# An antibody Fv on the helices of a Bacillota transcriptional repressor

The binder covered a surface formed mainly by two helical stretches of a transcriptional repressor from Bacillota, along with neighbouring loops and a little of a strand. Acidic and basic side chains lay there among leucines and tyrosines. Every structure and outcome below came from computation, and none was confirmed by experiment.

Target sequence: MERFTIQRKLILDAVSELGHARIKDISKYLEAESYNVSLATIYRNIDSLVNDDLLKKVTLNLKEDYYEIKNQPNHDHFICEKCGKIIDVAPKFNDQKEYVDDLGNLVTSIAVTYYGICKDCKQKSK

Starting Fv: VH: QVQLVESGGGVVQPGRSLRLSCAASGFIINKKKIHWVRQAPGKGLEWVAVILARIIYKYYADSVKGRFTISRDNSKNTLYLQMNSLRAEDTAVYYCARREFDFDGGGEYETIWGQGTMVTVSS VL: DIQMTQSPSTLSASVGDRVTITCRASQSISKNLAWYQQKPGKAPKLLIYKASSLASGVPLRFSGSGSGTEFTLTISSLQPDDFATYYCQQHILMWTFGQGTKVEIK

A model of the two together, with the target as the first chain:
Amino acid sequence: MERFTIQRKLILDAVSELGHARIKDISKYLEAESYNVSLATIYRNIDSLVNDDLLKKVTLNLKEDYYEIKNQPNHDHFICEKCGKIIDVAPKFNDQKEYVDDLGNLVTSIAVTYYGICKDCKQKSK
Amino acid sequence: QVQLVESGGGVVQPGRSLRLSCAASGFIINKKKIHWVRQAPGKGLEWVAVILARIIYKYYADSVKGRFTISRDNSKNTLYLQMNSLRAEDTAVYYCARREFDFDGGGEYETIWGQGTMVTVSS
Amino acid sequence: DIQMTQSPSTLSASVGDRVTITCRASQSISKNLAWYQQKPGKAPKLLIYKASSLASGVPLRFSGSGSGTEFTLTISSLQPDDFATYYCQQHILMWTFGQGTKVEIK
């Protein structure tokens, strides 16, 4: 129980510090803190934190799921096709409110992902 | 270069309030967790509080829970410690401190401290 | 929560002496331990992290060892600059410091 509580705190800290974190990134962060946690334990705590609206899964067209802190200003993501960096960008659409579209569907959320070449990689490829 | 500079210390009467500031330069304060640590005159170091990166989640030492509030203002790149219901035992030099990990460079570790600001609580 | 206990509280030594300071944790903290040096009127300076890793710019005469609940800081040959107070710290999320060890000139 108390160990389970500290594990939630440490995993939340890891995601907050990393910004966008895969399960393996969290594991690496905790190992750097000299805290060994099994991948299964990390998966369970991530699921719990997502269910509690502290984290959210960032659904990207990538091989592995990324997680980020839920309670942040709204933002979209830019993914660099050269280096894989994930960059927060300001949203261009109002995704704060639900609405009914032209077909009668209730839209509850919008997520936008940009793909391209980040500033750093663009400078290297001149 | 990364720097932390505390300010806002002074002499206050018991029961009063004081707000400390920790101005950050060389990094974005919202992207790092930052701690407050205090040291009473002639005494050892005592951890006070931490605020997590990018989220409003905060943890406090039992000695200050309910009286102190850690916060940050991202537009000013500044961390705050709001100290209410001050007591004589809160008399200390207050430091802000940031732990640094170099995950890309093999996980090297550093702790960056400010110079401290003195708070004196006396009648 | 985790309590950190240092010994000795005060240590008198001469230049050239080998100095050993001990830190005990009330429960296992694996290698989550740092050592700091502090001189009067100054902020603490990191010496050792992860129990045994030397921080950047720290002289090789400093070393750390231990894991679990028992840790040591060793100064192999004390120098005039080493007279200071030393703190151990559990450095996971909610920090805990030892009470300090003052190293004084004999």

Binder residues are marked HC (heavy chain) or LC (light chain), and unmarked residues are the target's. Numbering is sequential along each chain. Each step altered the incumbent, the best design so far, and was compared with it.

## The binder along the first helix

Step 1 was HC Arg54→Gly + HC Ile56→Leu, both in CDR-H2. The arginine had hydrogen-bonded to the backbone of Ser16 and Glu17 and lain against Gly19, while the isoleucine had no consistent contact. Computed binding went down sharply, and the variant could not be placed with confidence. Arginine suits the exposed carbonyls at the end of a helix, so its removal was a plausible cause, though the changes were not separated.

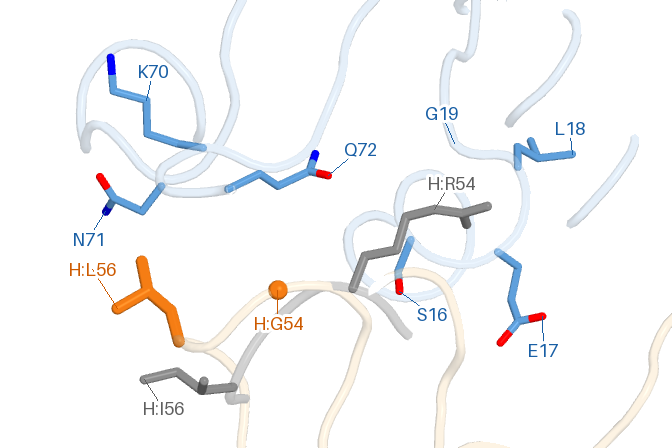
HC Arg54→Gly + HC Ile56→Leu near target residues including Ser16, Glu17 and Gly19, with old side chains gray, new ones orange and the target's blue. Each close-up shows one of several predicted models, with close polar atoms joined by dashes; the text follows the consensus of the predictions, so the two can differ.

Step 2 combined HC Lys31→Gln + HC Leu52→Ile. The lysine had only grazed Glu17, whereas the leucine had rested on Leu12 and Asp13. The pair ranked worse and gave no reliable pose. Isoleucine branches closer to the backbone than leucine and may have fitted the helix less well, but losing a positive charge near Glu17 could also have mattered.

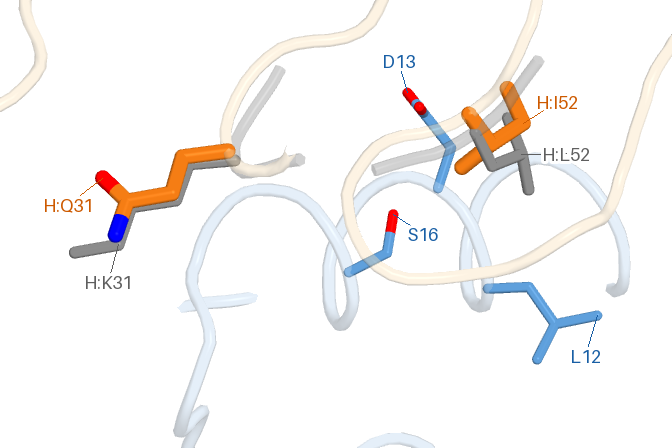
HC Lys31→Gln + HC Leu52→Ile, drawn with Leu12, Asp13 and Ser16.

In step 3, HC Lys31→Tyr + LC Leu93→Phe replaced that same lysine and a CDR-L3 leucine that packed against Lys9 and Asp13. Computed binding went down. Both new residues kept the old partners, and the light chain gained contacts with Tyr35. However, HC Lys33 lost its hydrogen bond to Tyr29, and HC Leu52 left Asp13. The rings may have shifted the Fv at the heavy chain's expense.

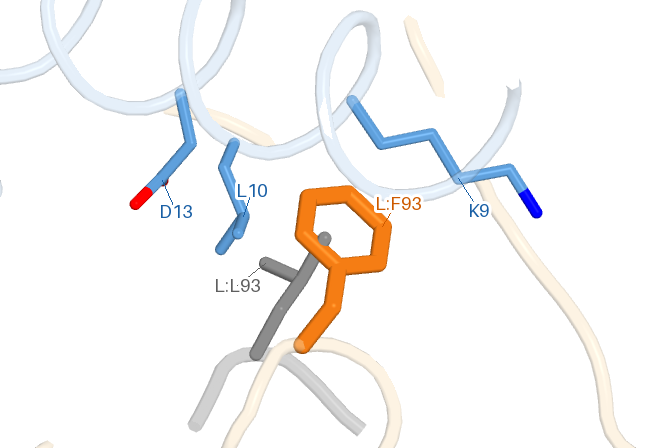
LC Leu93→Phe beside Lys9, Leu10 and Asp13.

## The heavy chain around Tyr29 and Glu33

Step 4 made two changes in CDR-H3, HC Arg99→Leu + HC Phe101→Tyr. The arginine had formed a salt bridge with Glu33, and the phenylalanine had brushed Tyr29, Ala32 and Glu33. This variant ranked worse. The tyrosine settled on Ala32, but the leucine found no lasting partner, and packing on Asp13 and Leu10 was lost elsewhere. Giving up the charge pair probably contributed.

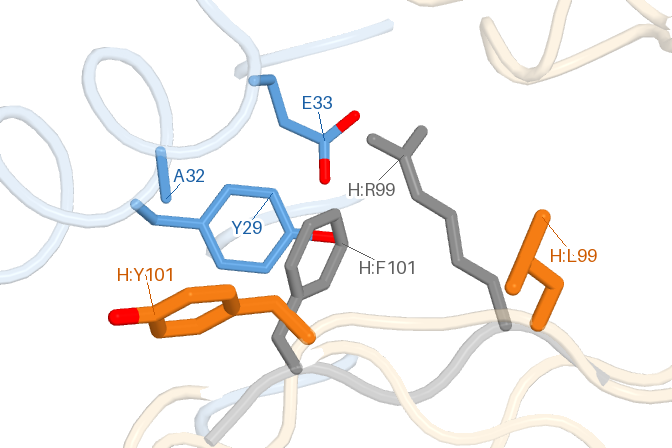
HC Arg99→Leu + HC Phe101→Tyr with Tyr29, Ala32 and Glu33.

HC Lys33→Phe + HC Tyr57→Arg followed in step 5. The lysine had reached both helices, with packing and a salt bridge at Asp13, a backbone hydrogen bond with Glu17 and a hydrogen bond to Tyr29. The tyrosine had covered Leu12 and Leu54. Computed binding went down steeply, leaving no trustworthy pose. Phenylalanine can form neither a salt bridge nor side-chain hydrogen bonds, and arginine would bring charge to a hydrophobic patch, so either change could have been responsible.

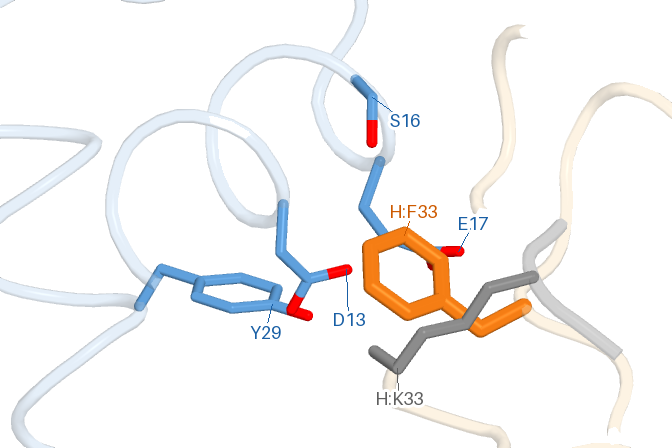
HC Lys33→Phe, laid onto the earlier design's pose, among Asp13, Ser16, Glu17 and Tyr29.

## The light chain near Glu33 and Ser34

Step 6 paired LC Lys31→Trp + LC Leu93→Phe. The lysine had been at the fringe of Ser34, and the leucine lay on Lys9 and Asp13. The result ranked worse, with its placement uncertain. Both variants carrying LC Phe93 had now fallen short, which hinted that a ring suited this site poorly, although each also carried another change.

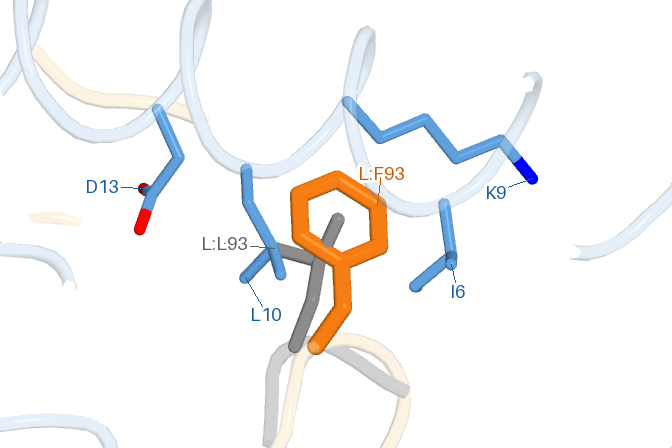
LC Leu93→Phe shown with Ile6, Lys9, Leu10 and Asp13.

Step 7 was the single change LC Asn32→Lys, at a CDR-L1 residue that had hydrogen-bonded to the backbone of Glu33. It ranked far worse, and no dependable pose emerged. A lysine near a glutamate might look attractive, but the contact here had been with the backbone, and there may have been too little room for a long, charged side chain.

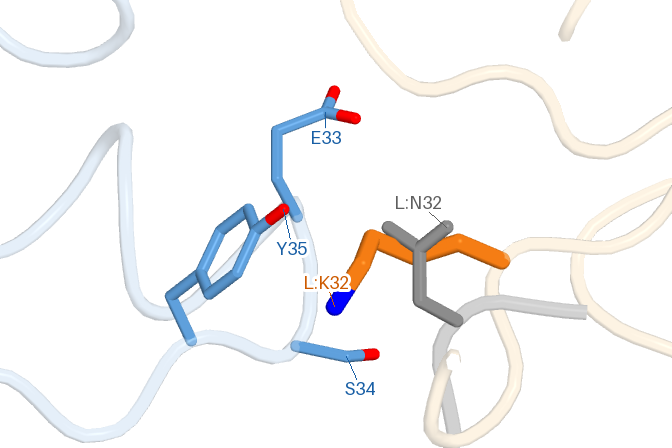
LC Asn32→Lys next to Glu33, Ser34 and Tyr35.

Step 8, LC Ser30→Asn + LC Asn32→Ala, replaced the same asparagine and a serine that had just reached Ser34. Computed binding went up, and this design became the incumbent. LC Asn30 lightly touched Ser34 and Tyr35, while LC Ala32 skimmed Glu33 and Ser34. The old hydrogen bond was thus dispensable in this combination. Taken with step 7, the result suggested that LC position 32 favored a small residue, though the gain could not be assigned to alanine alone.

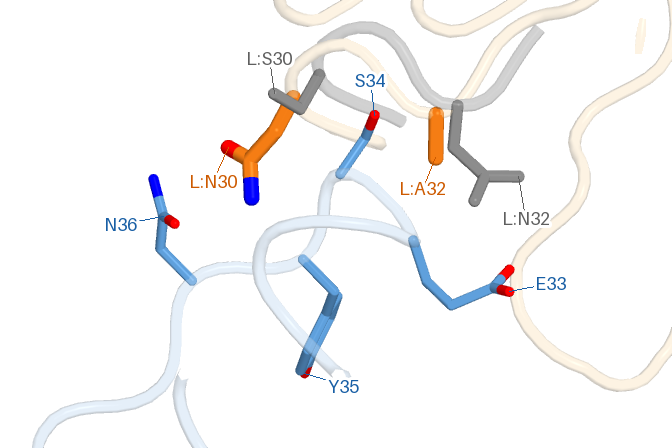
LC Ser30→Asn + LC Asn32→Ala alongside Glu33, Ser34, Tyr35 and Asn36.

## CDR-H2 and CDR-L3

Step 9, HC Ile56→Gly, removed a side chain with no regular target contact. The variant ranked better and took over as incumbent. The glycine made no steady contact either, but HC Tyr109 gained packing on Ala32 and a hydrogen bond to its backbone, while HC Tyr57 came off Leu54. The effect appeared indirect, perhaps because glycine let CDR-H2 adopt a more comfortable backbone shape.

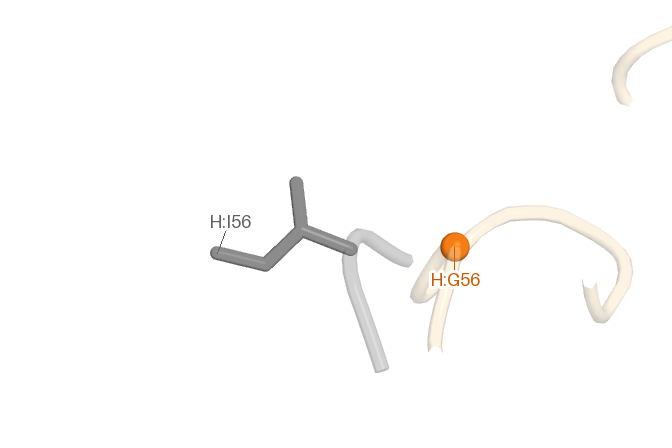
HC Ile56→Gly, with no target residue close enough to be drawn.

In step 10 the changes were HC Leu52→Phe + LC Ile92→Tyr. In the incumbent, the leucine lay against Asp13, and the isoleucine nestled among Ile6, Leu10 and Tyr35. Computed binding went down by a wide margin, and the pose was unreliable. Both sites had held aliphatic side chains against the first helix, and one or both may have lacked space for a ring.

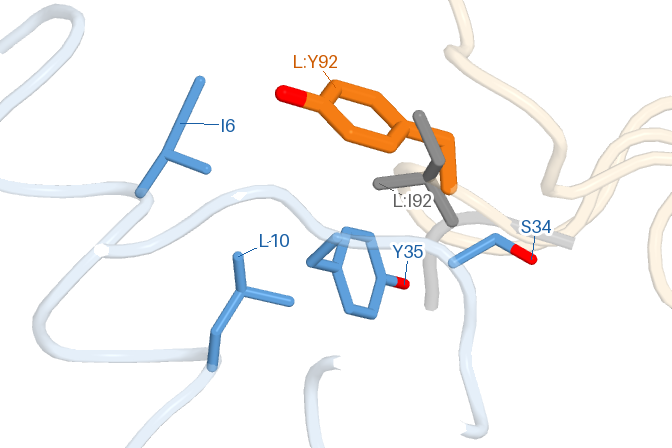
LC Ile92→Tyr among Ile6, Leu10, Ser34 and Tyr35.

Step 11 introduced HC Tyr59→Glu + LC Leu93→Tyr. Both original residues had leaned on Lys9, and the leucine also on Asp13. The design ranked far worse, although the glutamate formed a salt bridge with Lys9. LC Tyr93 packed on Ile6 and Lys9 but no longer on Asp13, HC Lys33 lost its bond to Tyr29, and HC Tyr57 lost Leu12. An exposed charge pair may have been poor compensation for that packing, and a ring at LC position 93 had again accompanied a loss.

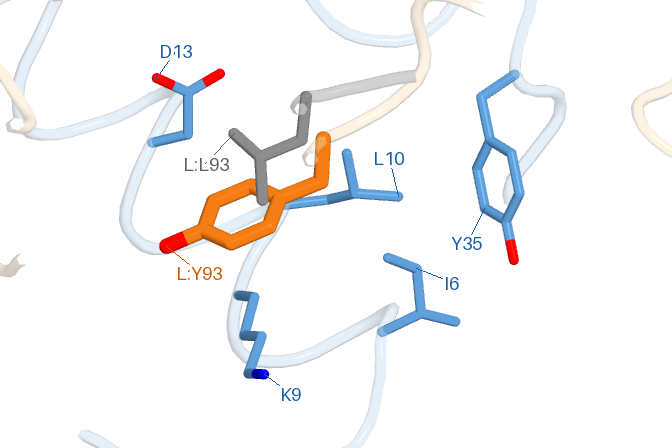
LC Leu93→Tyr with Ile6, Lys9, Leu10, Asp13 and Tyr35.

## CDR-H2 and CDR-H3 across the two helices

Step 12 tested HC Ala53→Gly + HC Tyr109→Asp. The alanine had packed on Ser16 and Glu17, with a backbone hydrogen bond to Ser16. The tyrosine had lain on Ala32 and Glu33 and hydrogen-bonded to their backbone. Computed binding was essentially unchanged, so the incumbent stayed. Both replacements made only faint contact, and LC Ile92 left Tyr35. Meanwhile HC Lys32, HC Arg54 and HC Ile55 gained contacts with Ser16 or Glu17, which may have offset the losses.

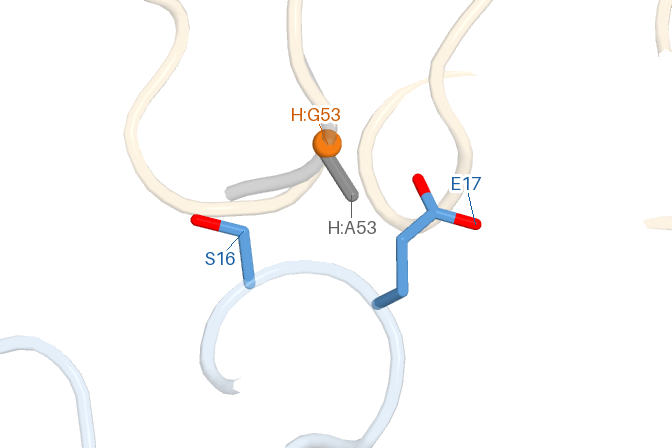
HC Ala53→Gly facing Ser16 and Glu17.

Step 13 was HC Ile55→Gly + HC Phe103→Leu. The isoleucine had touched Leu12 and Ile69, and the phenylalanine Leu18, Lys28 and Tyr29. This pair ranked better and became the incumbent. HC Gly55 made a backbone hydrogen bond with Asn71, and HC Leu103 kept only Tyr29. HC Leu52 gained Leu12, HC Arg54 reached Gln72 and HC Tyr57 regained Leu54, while HC Ala53 lost its bond to Ser16 and HC Tyr109 its packing on Ala32. Trimming CDR-H2 may have let it settle closer, but neither change was tested alone.

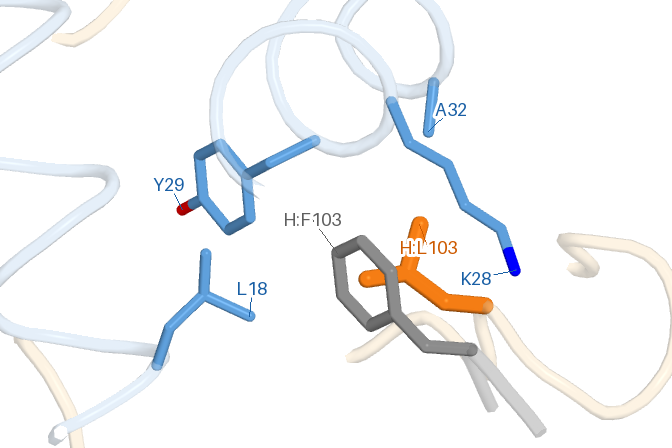
HC Phe103→Leu near Leu18, Lys28, Tyr29 and Ala32.

Step 14 applied HC Tyr57→Ile + HC Leu103→Val. The tyrosine had packed on Leu54 and Ile69 and hydrogen-bonded to the Leu54 backbone, and the leucine had rested on Tyr29. The variant ranked about level with the incumbent and was not kept. HC Ile57 lay on Leu12 and HC Val103 on Lys28 and Tyr29, while the hydrogen bonds from HC Gly55 to Asn71 and from HC Tyr109 to Ala32 disappeared. Both sites seemed to tolerate other hydrophobic residues.

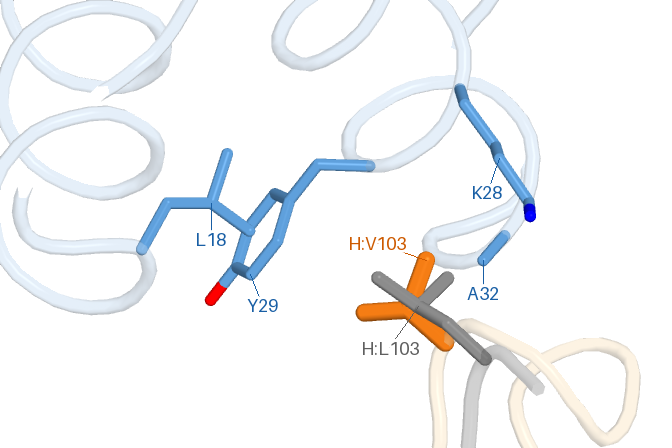
HC Leu103→Val drawn with Leu18, Lys28, Tyr29 and Ala32.

## The whole interface

The best design came from step 13 and carried HC Ile55→Gly + HC Ile56→Gly + HC Phe103→Leu + LC Ser30→Asn + LC Asn32→Ala. It ranked far better than the start, and its interface was predicted with confidence.

Final Fv: VH: QVQLVESGGGVVQPGRSLRLSCAASGFIINKKKIHWVRQAPGKGLEWVAVILARGGYKYYADSVKGRFTISRDNSKNTLYLQMNSLRAEDTAVYYCARREFDLDGGGEYETIWGQGTMVTVSS VL: DIQMTQSPSTLSASVGDRVTITCRASQSINKALAWYQQKPGKAPKLLIYKASSLASGVPLRFSGSGSGTEFTLTISSLQPDDFATYYCQQHILMWTFGQGTKVEIK

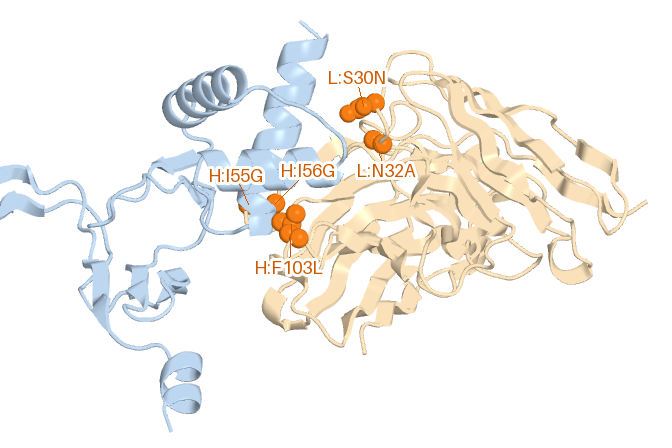
The final complex, with the target pale blue, the binder pale orange and the side chains that differ from the start as orange spheres.

The predictions favored keeping positive, hydrogen-bonding side chains at the centre and end of the first helix. HC Lys33 bridged Asp13 and Glu33 and bonded to Tyr29, while HC Arg54 held the backbone of Ser16 and Glu17. Aliphatic residues at HC 52, LC 92 and LC 93 covered that helix from Lys9 to Asp13, helped by HC Tyr59. Hydrophobic side chains suited HC 57, near Leu54 and Ile69, and HC 103, on Tyr29. HC Phe101 also packed on the second helix, where HC Asp104 paired with Lys28, and HC Tyr109 and LC Lys50 bonded to the backbone of Ala32.

Small residues were favored at LC 32, HC 55 and HC 56, with the glycine at HC 56 the only gain shown in isolation. The clearest thing to avoid was lysine at LC 32. On the weaker evidence of paired changes, the predictions also disfavored rings at HC 52, LC 92 and LC 93, charged replacements at HC 57 and HC 59, and loss of the basic side chains at HC 33, HC 54 and HC 99.